Changing a minibinder against a nematode DUF1907 protein

The target is a DUF1907 domain-containing protein from Strongyloidea, or possibly one domain of it. The site is mostly a face of beta strands bordered by loops, and the binder is a 75-residue miniprotein that meets it with strands and loops of its own.

Target sequence: MGDLGVSAQPGPGEVVHIKCSQRIGKESFPQCIQESLARHYGQSCVSLAGIFALLRGNASVHIAPDFPDKSFRSREEFDQWLQIFNLSAPLICASVINSYDPGFGLRMHHTHCYSSHNDAGHFNNDITPETVEYEGWFTAAEKIYRID

Starting binder: MKIRLEIEKESKLVTLFRLYIDDKLKMNVFATNFGLLFLILGGKIAVFSVDIKDPKKDIEKFKKKVEEYIEDKGF

Modelled complex:
């Protein structure tokens, strides 16, 4: 019996450093990274975990309050329950990004955003594509399944 | 157990430390000037608050806080 994945089991390896300015498309910074990761790794399961700073611009961030007492009857009611905020740079975001879900129900990316004023929530996107500046640092982890 | 932190990179808002335990690189630690630390291992991120807003000005205090957290959590 061999544990073929032990020698490739990821540790805190090299850090991928990303700097960019201006957003051309509609996809958020973490979504663009996720799509690139998916294109590169195909069905290999690779996770990036890291942080990025929004150095210039503004971000749309949301929080879900406590669980509602009732089911939502419309999209409009759900949107009103979901609190959306406009936060100004500088912001620090923690992000986990997956290349592929082999059936575990993985979120392909999720990002939490923090301000210097104790604001926190889920990062949606920057809302200032022409002026936005990002700098991020990510580490990779590859999941290797044991073969029996 | 011997814990050592090395500064790997510095930026305007973030300082990256590499954390070694018994001379083995174990994780990345990002210290921010927001008073937040992010510990990153194996595709997971743990975050906690510290009362140090500028880690570059008090690196030794930051190192002690990280060491305390690692010991408490058993990373």
């Amino acid at each position: 019996m061999g544990d073929l994945g032990v020698s490739a089991q990821p540790g805190p390896g090299e850090v991928v450093h990303i700097k960019c300015s201006q957003r051309i498309g509609k996809e958020s910074f973490p979504q663009c990274i996720q799509e690139s990761l998916a294109r590169h790794y195909g069905q290999s399961c690779v996770s990036l975990a890291g942080i990025f700073a929004l150095l210039r611009g503004n971000a749309s961030v949301h929080i879900a309050p406590d669980f509602p007492d009732k089911s939502f009857r419309s999209r409009e009611e759900f949107d009103q329950w979901l609190q959306i905020f406009n936060l100004s740079a500088p912001l620090i975001c923690a992000s986990v990004i997956n290349s592929y879900d082999p059936g575990f129900g993985l979120r392909m990316h999720h990002t939490h955003c923090y301000s210097s004023h104790n604001d926190a929530g889920h990062f949606n996107n920057d809302i200032t594509p022409e002026t936005v500046e990002y700098e991020g640092w990510f580490t990779a982890a590859e999941k290797i399944y044991r073969i029996d | 157990m011997k814990i050592r932190l090395e500064i790997e990179k510095e930026s305007k808002l973030v300082t990256l430390f590499r954390l070694y335990i018994d001379d083995k690189l174990k994780m990345n630690v990002f210290a921010t000037n927001f008073g937040l630390l992010f510990l990153i291992l194996g595709g997971k991120i743990a975050v906690f608050s510290v009362d140090i807003k500028d880690p570059k000005k008090d690196i030794e205090k930051f190192k002690k806080k990280v060491e305390e957290y690692i010991e408490d959590k058993g990373f």

The target's strands present A49, G50, I51, I92, A94, V96, Y114 and W137, along with the polar N118 and E135. Its loops contribute P12, G13, V15, P90, S116 and neighboring residues.

All the structures here, and every gain, loss or tie, come from computation rather than measurement. Each design makes one or two changes to the parent sequence, meaning the best binder so far, and is compared with it.

Q: Would S11→R + S49→R count as affinity maturation?

A: Yes, predicted affinity improves, and this design becomes the parent sequence. In a binder loop, S11 lies against target W137. Arginine keeps that contact and adds a salt bridge to target E135. On strand 5, S49 has no lasting contact, whereas R49 hydrogen-bonds to target N118. Long side chains seem to reach polar partners that serine cannot, though the two changes share the credit.

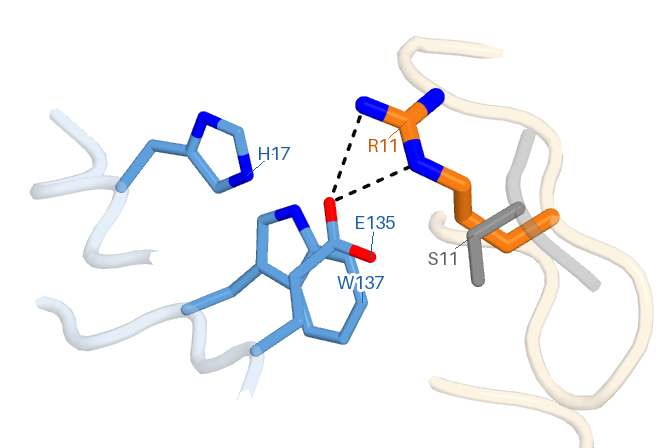
S11→R with target H17, E135 and W137, showing the old side chain in gray, the new one in orange and target residues in blue. Only one of the repeated predictions is pictured each time, with dashes for its possible hydrogen bonds; the text goes by what most predictions agree on, which may be fewer bonds.

Q: Does L41→F make a better or a worse binder?

A: Neither; predicted binding stays comparable, and the parent sequence stands. L41, on strand 4, only grazes target P12, and phenylalanine finds no lasting partner, so little seems to be at stake.

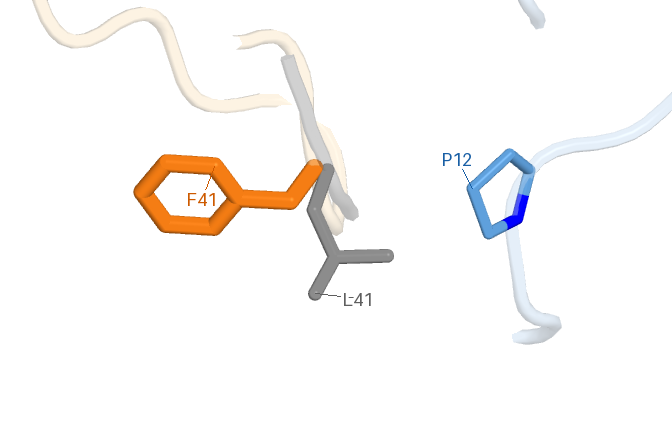
L41→F with target P12.

Q: If the parent sequence acquires L25→V + I40→N, which way does binding move?

A: Downward, by prediction, so both are dropped. On strand 3, the shorter V25 loosens leucine's contact with target P12. On strand 4, I40 covers target A49 and G50, while asparagine hydrogen-bonds to target T139 and the A49 backbone. Binder I45 also loses target S95 and V96. The new bonds may not repay the lost packing, but either change could be responsible.

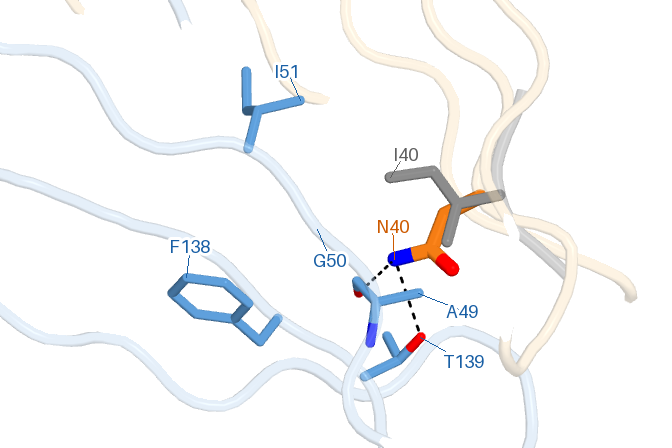
I40→N with target A49, G50, I51, F138 and T139.

Q: Is F38→Y an affinity-maturing change?

A: No, it sharply erodes predicted affinity and is discarded. F38, on strand 4, nestles among target I51, I92, A94 and Y114. Tyrosine loses Y114 and gains no hydrogen bond. A hydroxyl in these greasy surroundings probably gives up water for nothing in return.

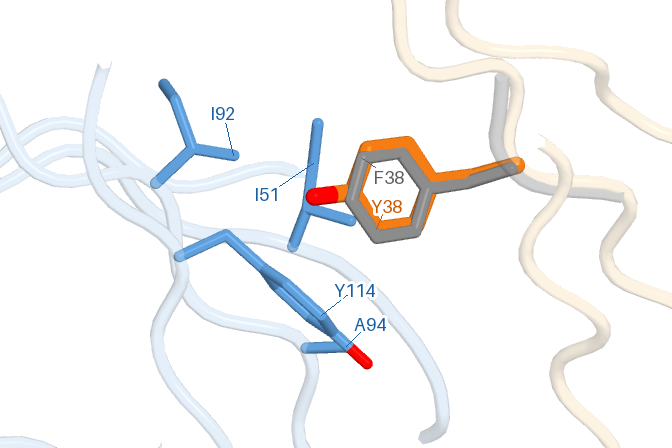
F38→Y with target I51, I92, A94 and Y114.

Q: How would you rate the binder with K9→L, better or worse?

A: Much worse in the model, so lysine stays for now. K9, on strand 1, just brushes target W137. With leucine, the binder cannot be placed reliably on the target, which leaves no trustworthy contacts to explain the drop.

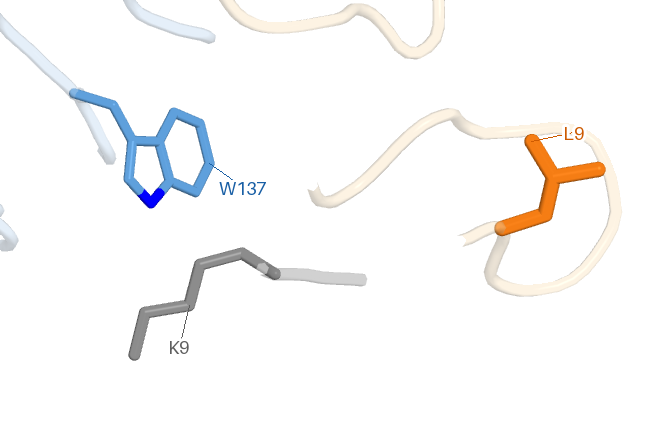
K9→L overlaid on the parent sequence's pose, with target W137.

Q: Suppose we make L16→M + F34→V. Where does binding go?

A: Far downward, the model predicts, and neither is kept. On strand 2, methionine preserves leucine's contact with target V15. In a binder loop, F34 spreads across target P90, L91, I92, Y114, S115 and S116, while valine gives up P90, L91 and Y114. Losing the broad ring is the likelier cause, though the pairing leaves that unproven.

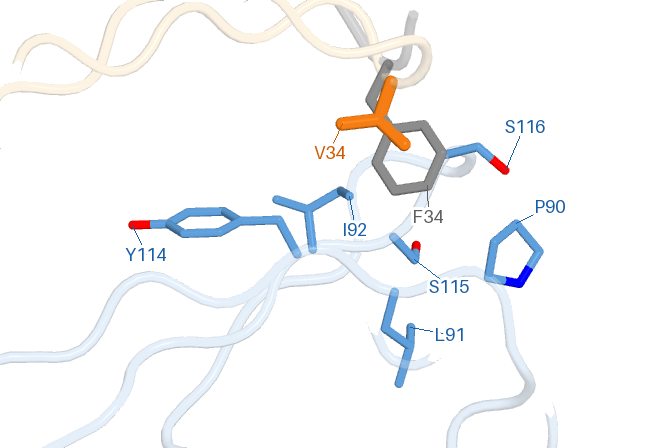
F34→V with target P90, L91, I92, Y114, S115 and S116.

Q: Would V14→L + I40→M mature affinity?

A: No, computed affinity erodes, and the pair is set aside. On strand 2, V14 meets target I51, whereas leucine meets target W137. M40 adds target I51 to isoleucine's A49 and G50. Meanwhile binder F34 loses target P90, L91 and Y114, suggesting that the reshaped side chains disturb the fit farther away.

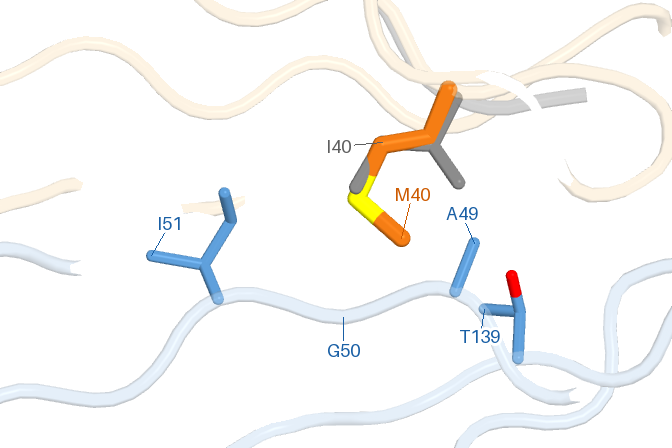
I40→M with target A49, G50, I51 and T139.

Q: Is the binder better or worse with V14→P + E67→K?

A: Far worse, by prediction, so we keep the parent sequence. Position 67, on the binder's helix, has no lasting target contact with either charge. P14 keeps target I51 and adds W137, but binder L13 loses target P90 and binder L16 loses target V15. Proline lacks a backbone NH and may distort the strand, although the charge reversal could also matter.

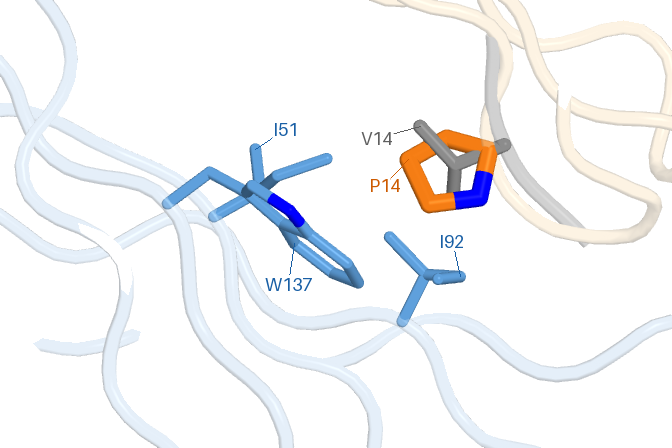
V14→P with target I51, I92 and W137.

Q: Given G43→T + I45→Y, which direction does binding take?

A: Probably nowhere; the prediction stays flat and the parent sequence is unchanged. Loop position 43 skims target S47, A49, V96 and A141 with either residue. On strand 5, I45 covers target A49, G50, A94, S95 and V96. Tyrosine retains only A94 and V96 but hydrogen-bonds to target H112, perhaps an even trade.

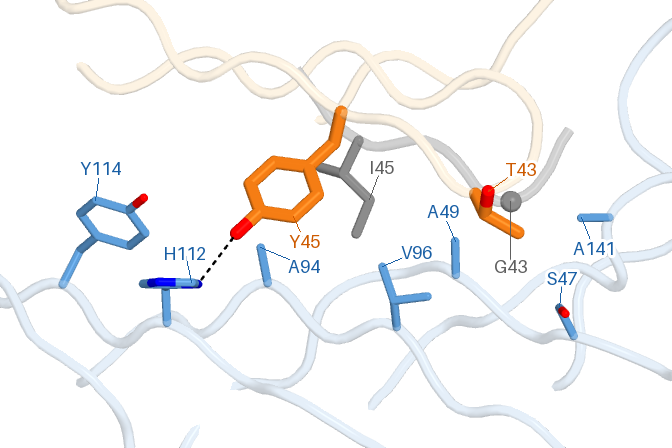
G43→T + I45→Y with target S47, A49, A94, V96, H112, Y114 and A141.

Q: Could F34→S + I45→T be called affinity-maturing?

A: No, predicted affinity falls steeply, and both are dropped. Serine gives up the whole patch beneath F34, from target P90 across to S116. Threonine only grazes target A49, A94 and V96, which isoleucine covers well. Binder R49 gains a hydrogen bond to the target S115 backbone, apparently too little to offset shrinking two hydrophobic side chains.

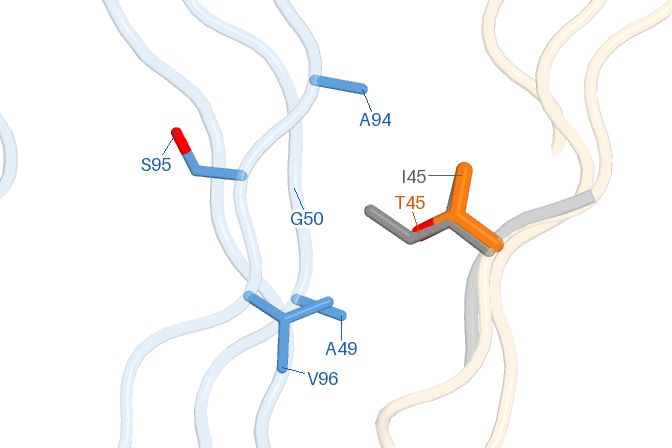
I45→T with target A49, G50, A94, S95 and V96.

Q: Does M27→I + F34→T give a better binder or a worse one?

A: A much worse one in the model, and it goes no further. On strand 3, isoleucine loses methionine's faint contact with target P12. T34 retains only target S116 from the ring's footprint. Valine, serine and threonine at 34 all accompany large losses, which implicates the missing ring, though each comes with a second change.

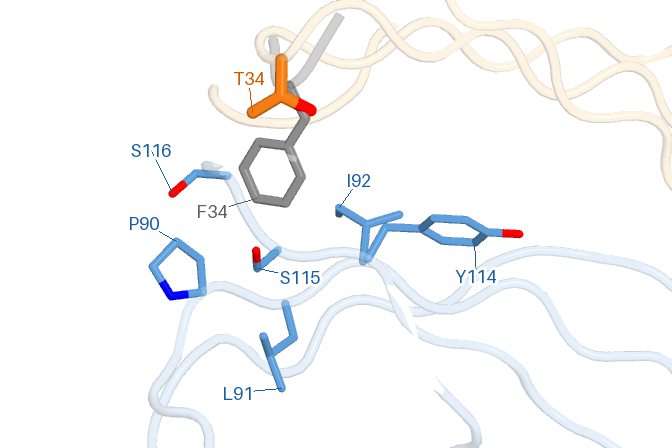
F34→T with target P90, L91, I92, Y114, S115 and S116.

Q: If the parent sequence takes on L41→Q, which way does binding shift?

A: Probably nowhere; it is predicted to stay level, and leucine remains. Glutamine loses the glancing contact with target P12. With aromatic and polar replacements both tolerated, position 41 appears to contribute little.

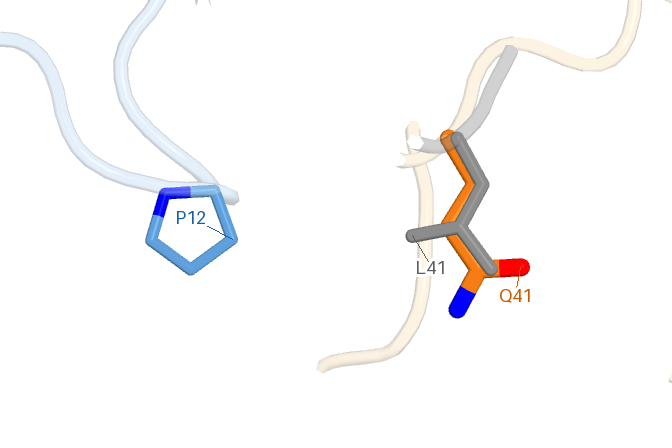
L41→Q with target P12.

Q: Would K9→N be considered an affinity-maturing change?

A: Yes, computed affinity rises, and this design is the new parent sequence. Like lysine, asparagine only brushes target W137. Elsewhere, binder V14 trades target I51 for W137, binder I40 picks up target I51, and binder F34 loses target P90 and L91. These shifts do not clearly explain the gain. Taken with the leucine result, it suggests that position 9 prefers a polar residue.

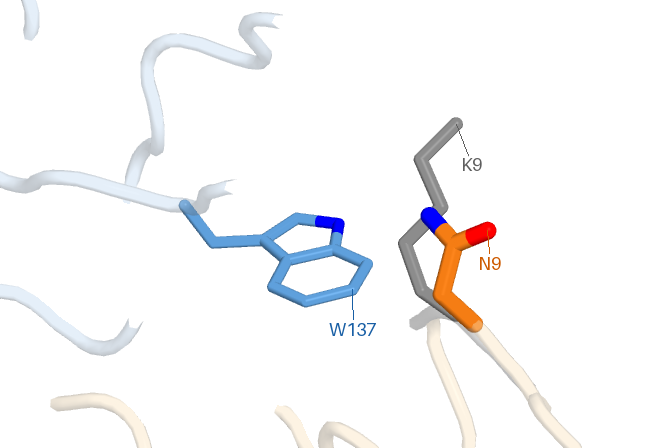
K9→N with target W137.

Q: Does V14→F leave us with a better or a worse binder?

A: A worse one, by prediction, so valine stays. V14 now lies against target I92 and W137, and phenylalanine touches the same pair. Binder E8 gains target V15 and binder F30 gains target I92, but binder R11 no longer nestles against target E135. The ring may be too bulky here, consistent with the earlier decline in the design carrying L14.

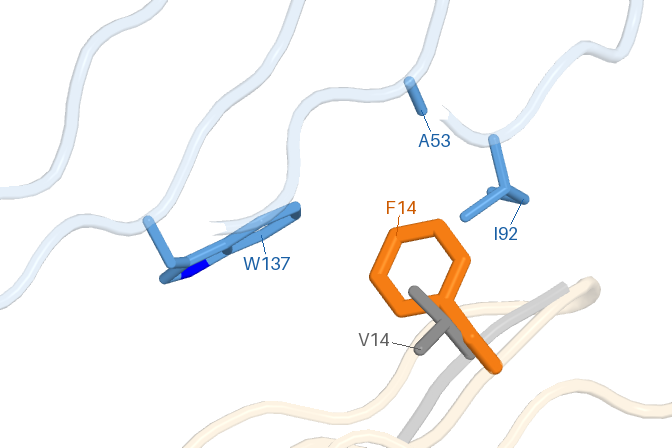
V14→F with target A53, I92 and W137.

Q: Imagine adding L25→F. Where does binding head?

A: Probably nowhere; predicted binding is about the same, and the change is not adopted. L25 rests against target G13 in the current parent sequence, and phenylalanine also reaches P12. Extra coverage of this target loop seems to earn little.

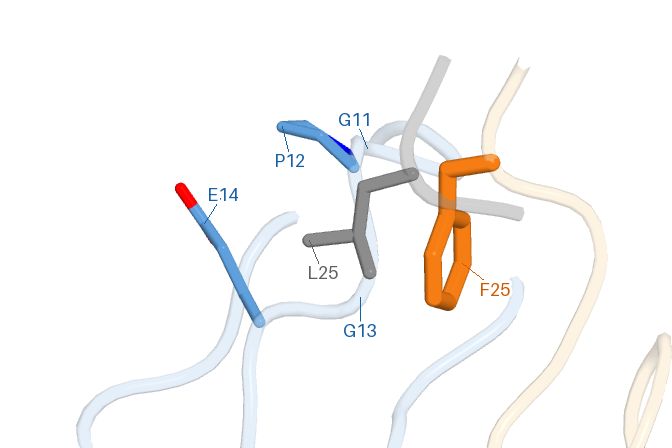
L25→F with target G11, P12, G13 and E14.

Q: Does L36→A + R49→M mature affinity?

A: No, it erodes modelled affinity heavily, and both are discarded. On strand 4, L36 leans on target Y114, which alanine is too short to reach. Methionine cannot make arginine's hydrogen bond to target N118 and finds no other lasting contact. Either loss, or both, could account for the fall.

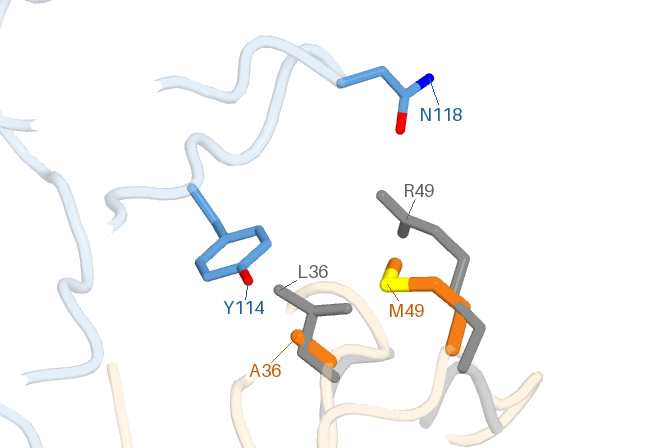
L36→A + R49→M with target Y114 and N118.

Q: What is the verdict on L16→S, a better binder or a worse one?

A: A worse one, the model says, so leucine is retained. L16 now spans target V15 and W137, and serine holds neither. Other contacts reshuffle, but a small polar side chain probably leaves this nonpolar patch poorly covered.

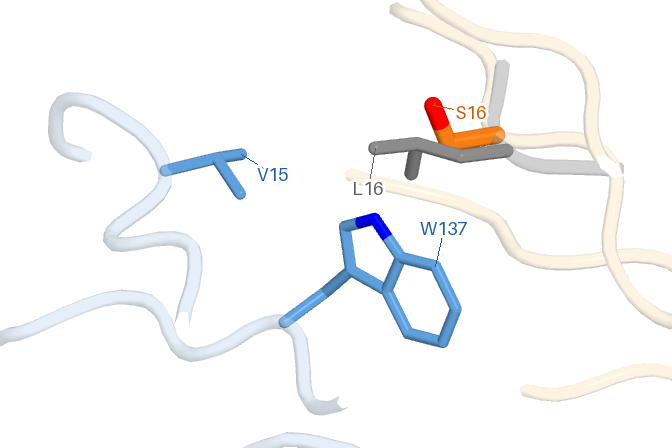
L16→S with target V15 and W137.

Q: Were the parent sequence to acquire F38→M, which way would binding move?

A: Far downward, by prediction, and phenylalanine stays. Methionine keeps target I51 and Y114 but loses I92 and A94. Since tyrosine also fares badly, this spot seems to need both the shape of a flat ring and a wholly nonpolar side chain.

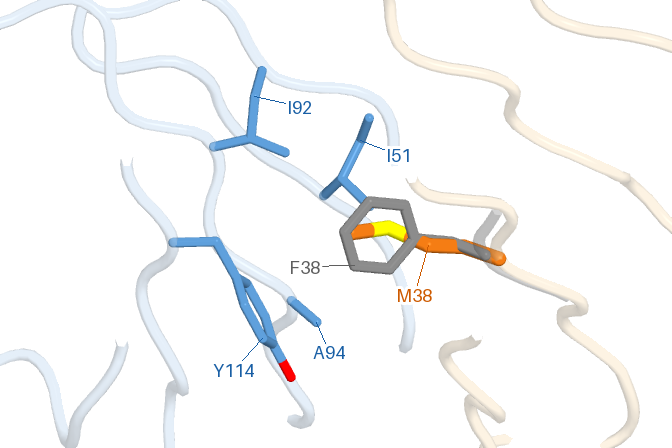
F38→M with target I51, I92, A94 and Y114.

Q: Would F30→Y qualify as affinity-maturing?

A: No, predicted affinity drops greatly, and the parent sequence holds. F30, on strand 3, sits against target I51 and W137. Tyrosine keeps both and even hydrogen-bonds to the W137 backbone, while binder V47 loses target Y114. The contacts do not readily explain so large a fall; fitting the hydroxyl may strain the interface.

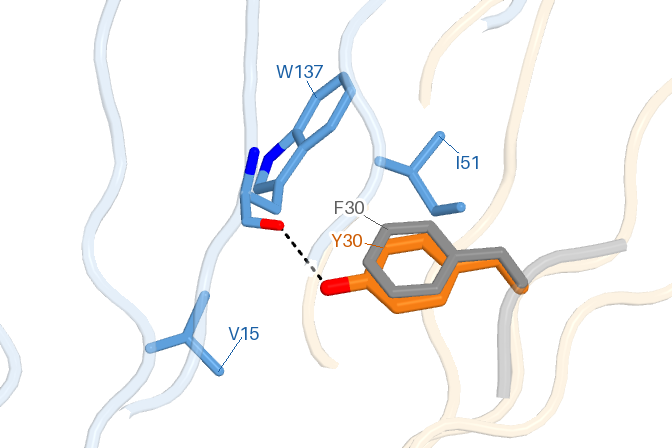
F30→Y with target V15, I51 and W137.

The best design overall carries K9→N + S11→R + S49→R. It is predicted to bind far better than the starting binder, with a confidently modelled interface.

Final binder: MKIRLEIENERKLVTLFRLYIDDKLKMNVFATNFGLLFLILGGKIAVFRVDIKDPKKDIEKFKKKVEEYIEDKGF

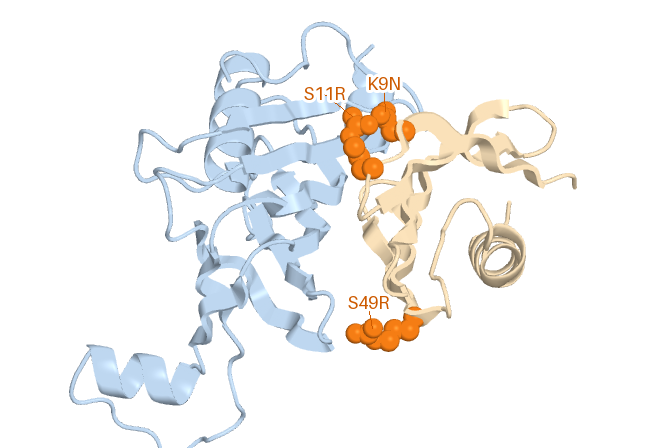
The final complex, with the target in pale blue, the binder in pale orange and side chains that differ from the start as orange spheres.

What does this target want? The predictions favor a closely fitted hydrophobic center. Binder F38 covers target I51, I92, A94 and Y114, and binder F30 covers target I51 and W137, with phenylalanine preferred to tyrosine at both. The binder also does best with a compact valine at 14 and a sizeable nonpolar residue at 16, both beside target W137. Paired changes give less direct support for a broad ring at 34, leucine at 36, isoleucine at 40 and a substantial side chain at 45.

Around that center, the predictions favor binder arginines at 11 and 49, reaching target E135 and N118, and asparagine at 9. Binder position 41 is permissive, and 25 accepts a ring without benefit. They argue against leucine at 9, bulk or proline at 14, shrinking the main hydrophobic side chains, and adding polar groups to the center, even where a new hydrogen bond forms.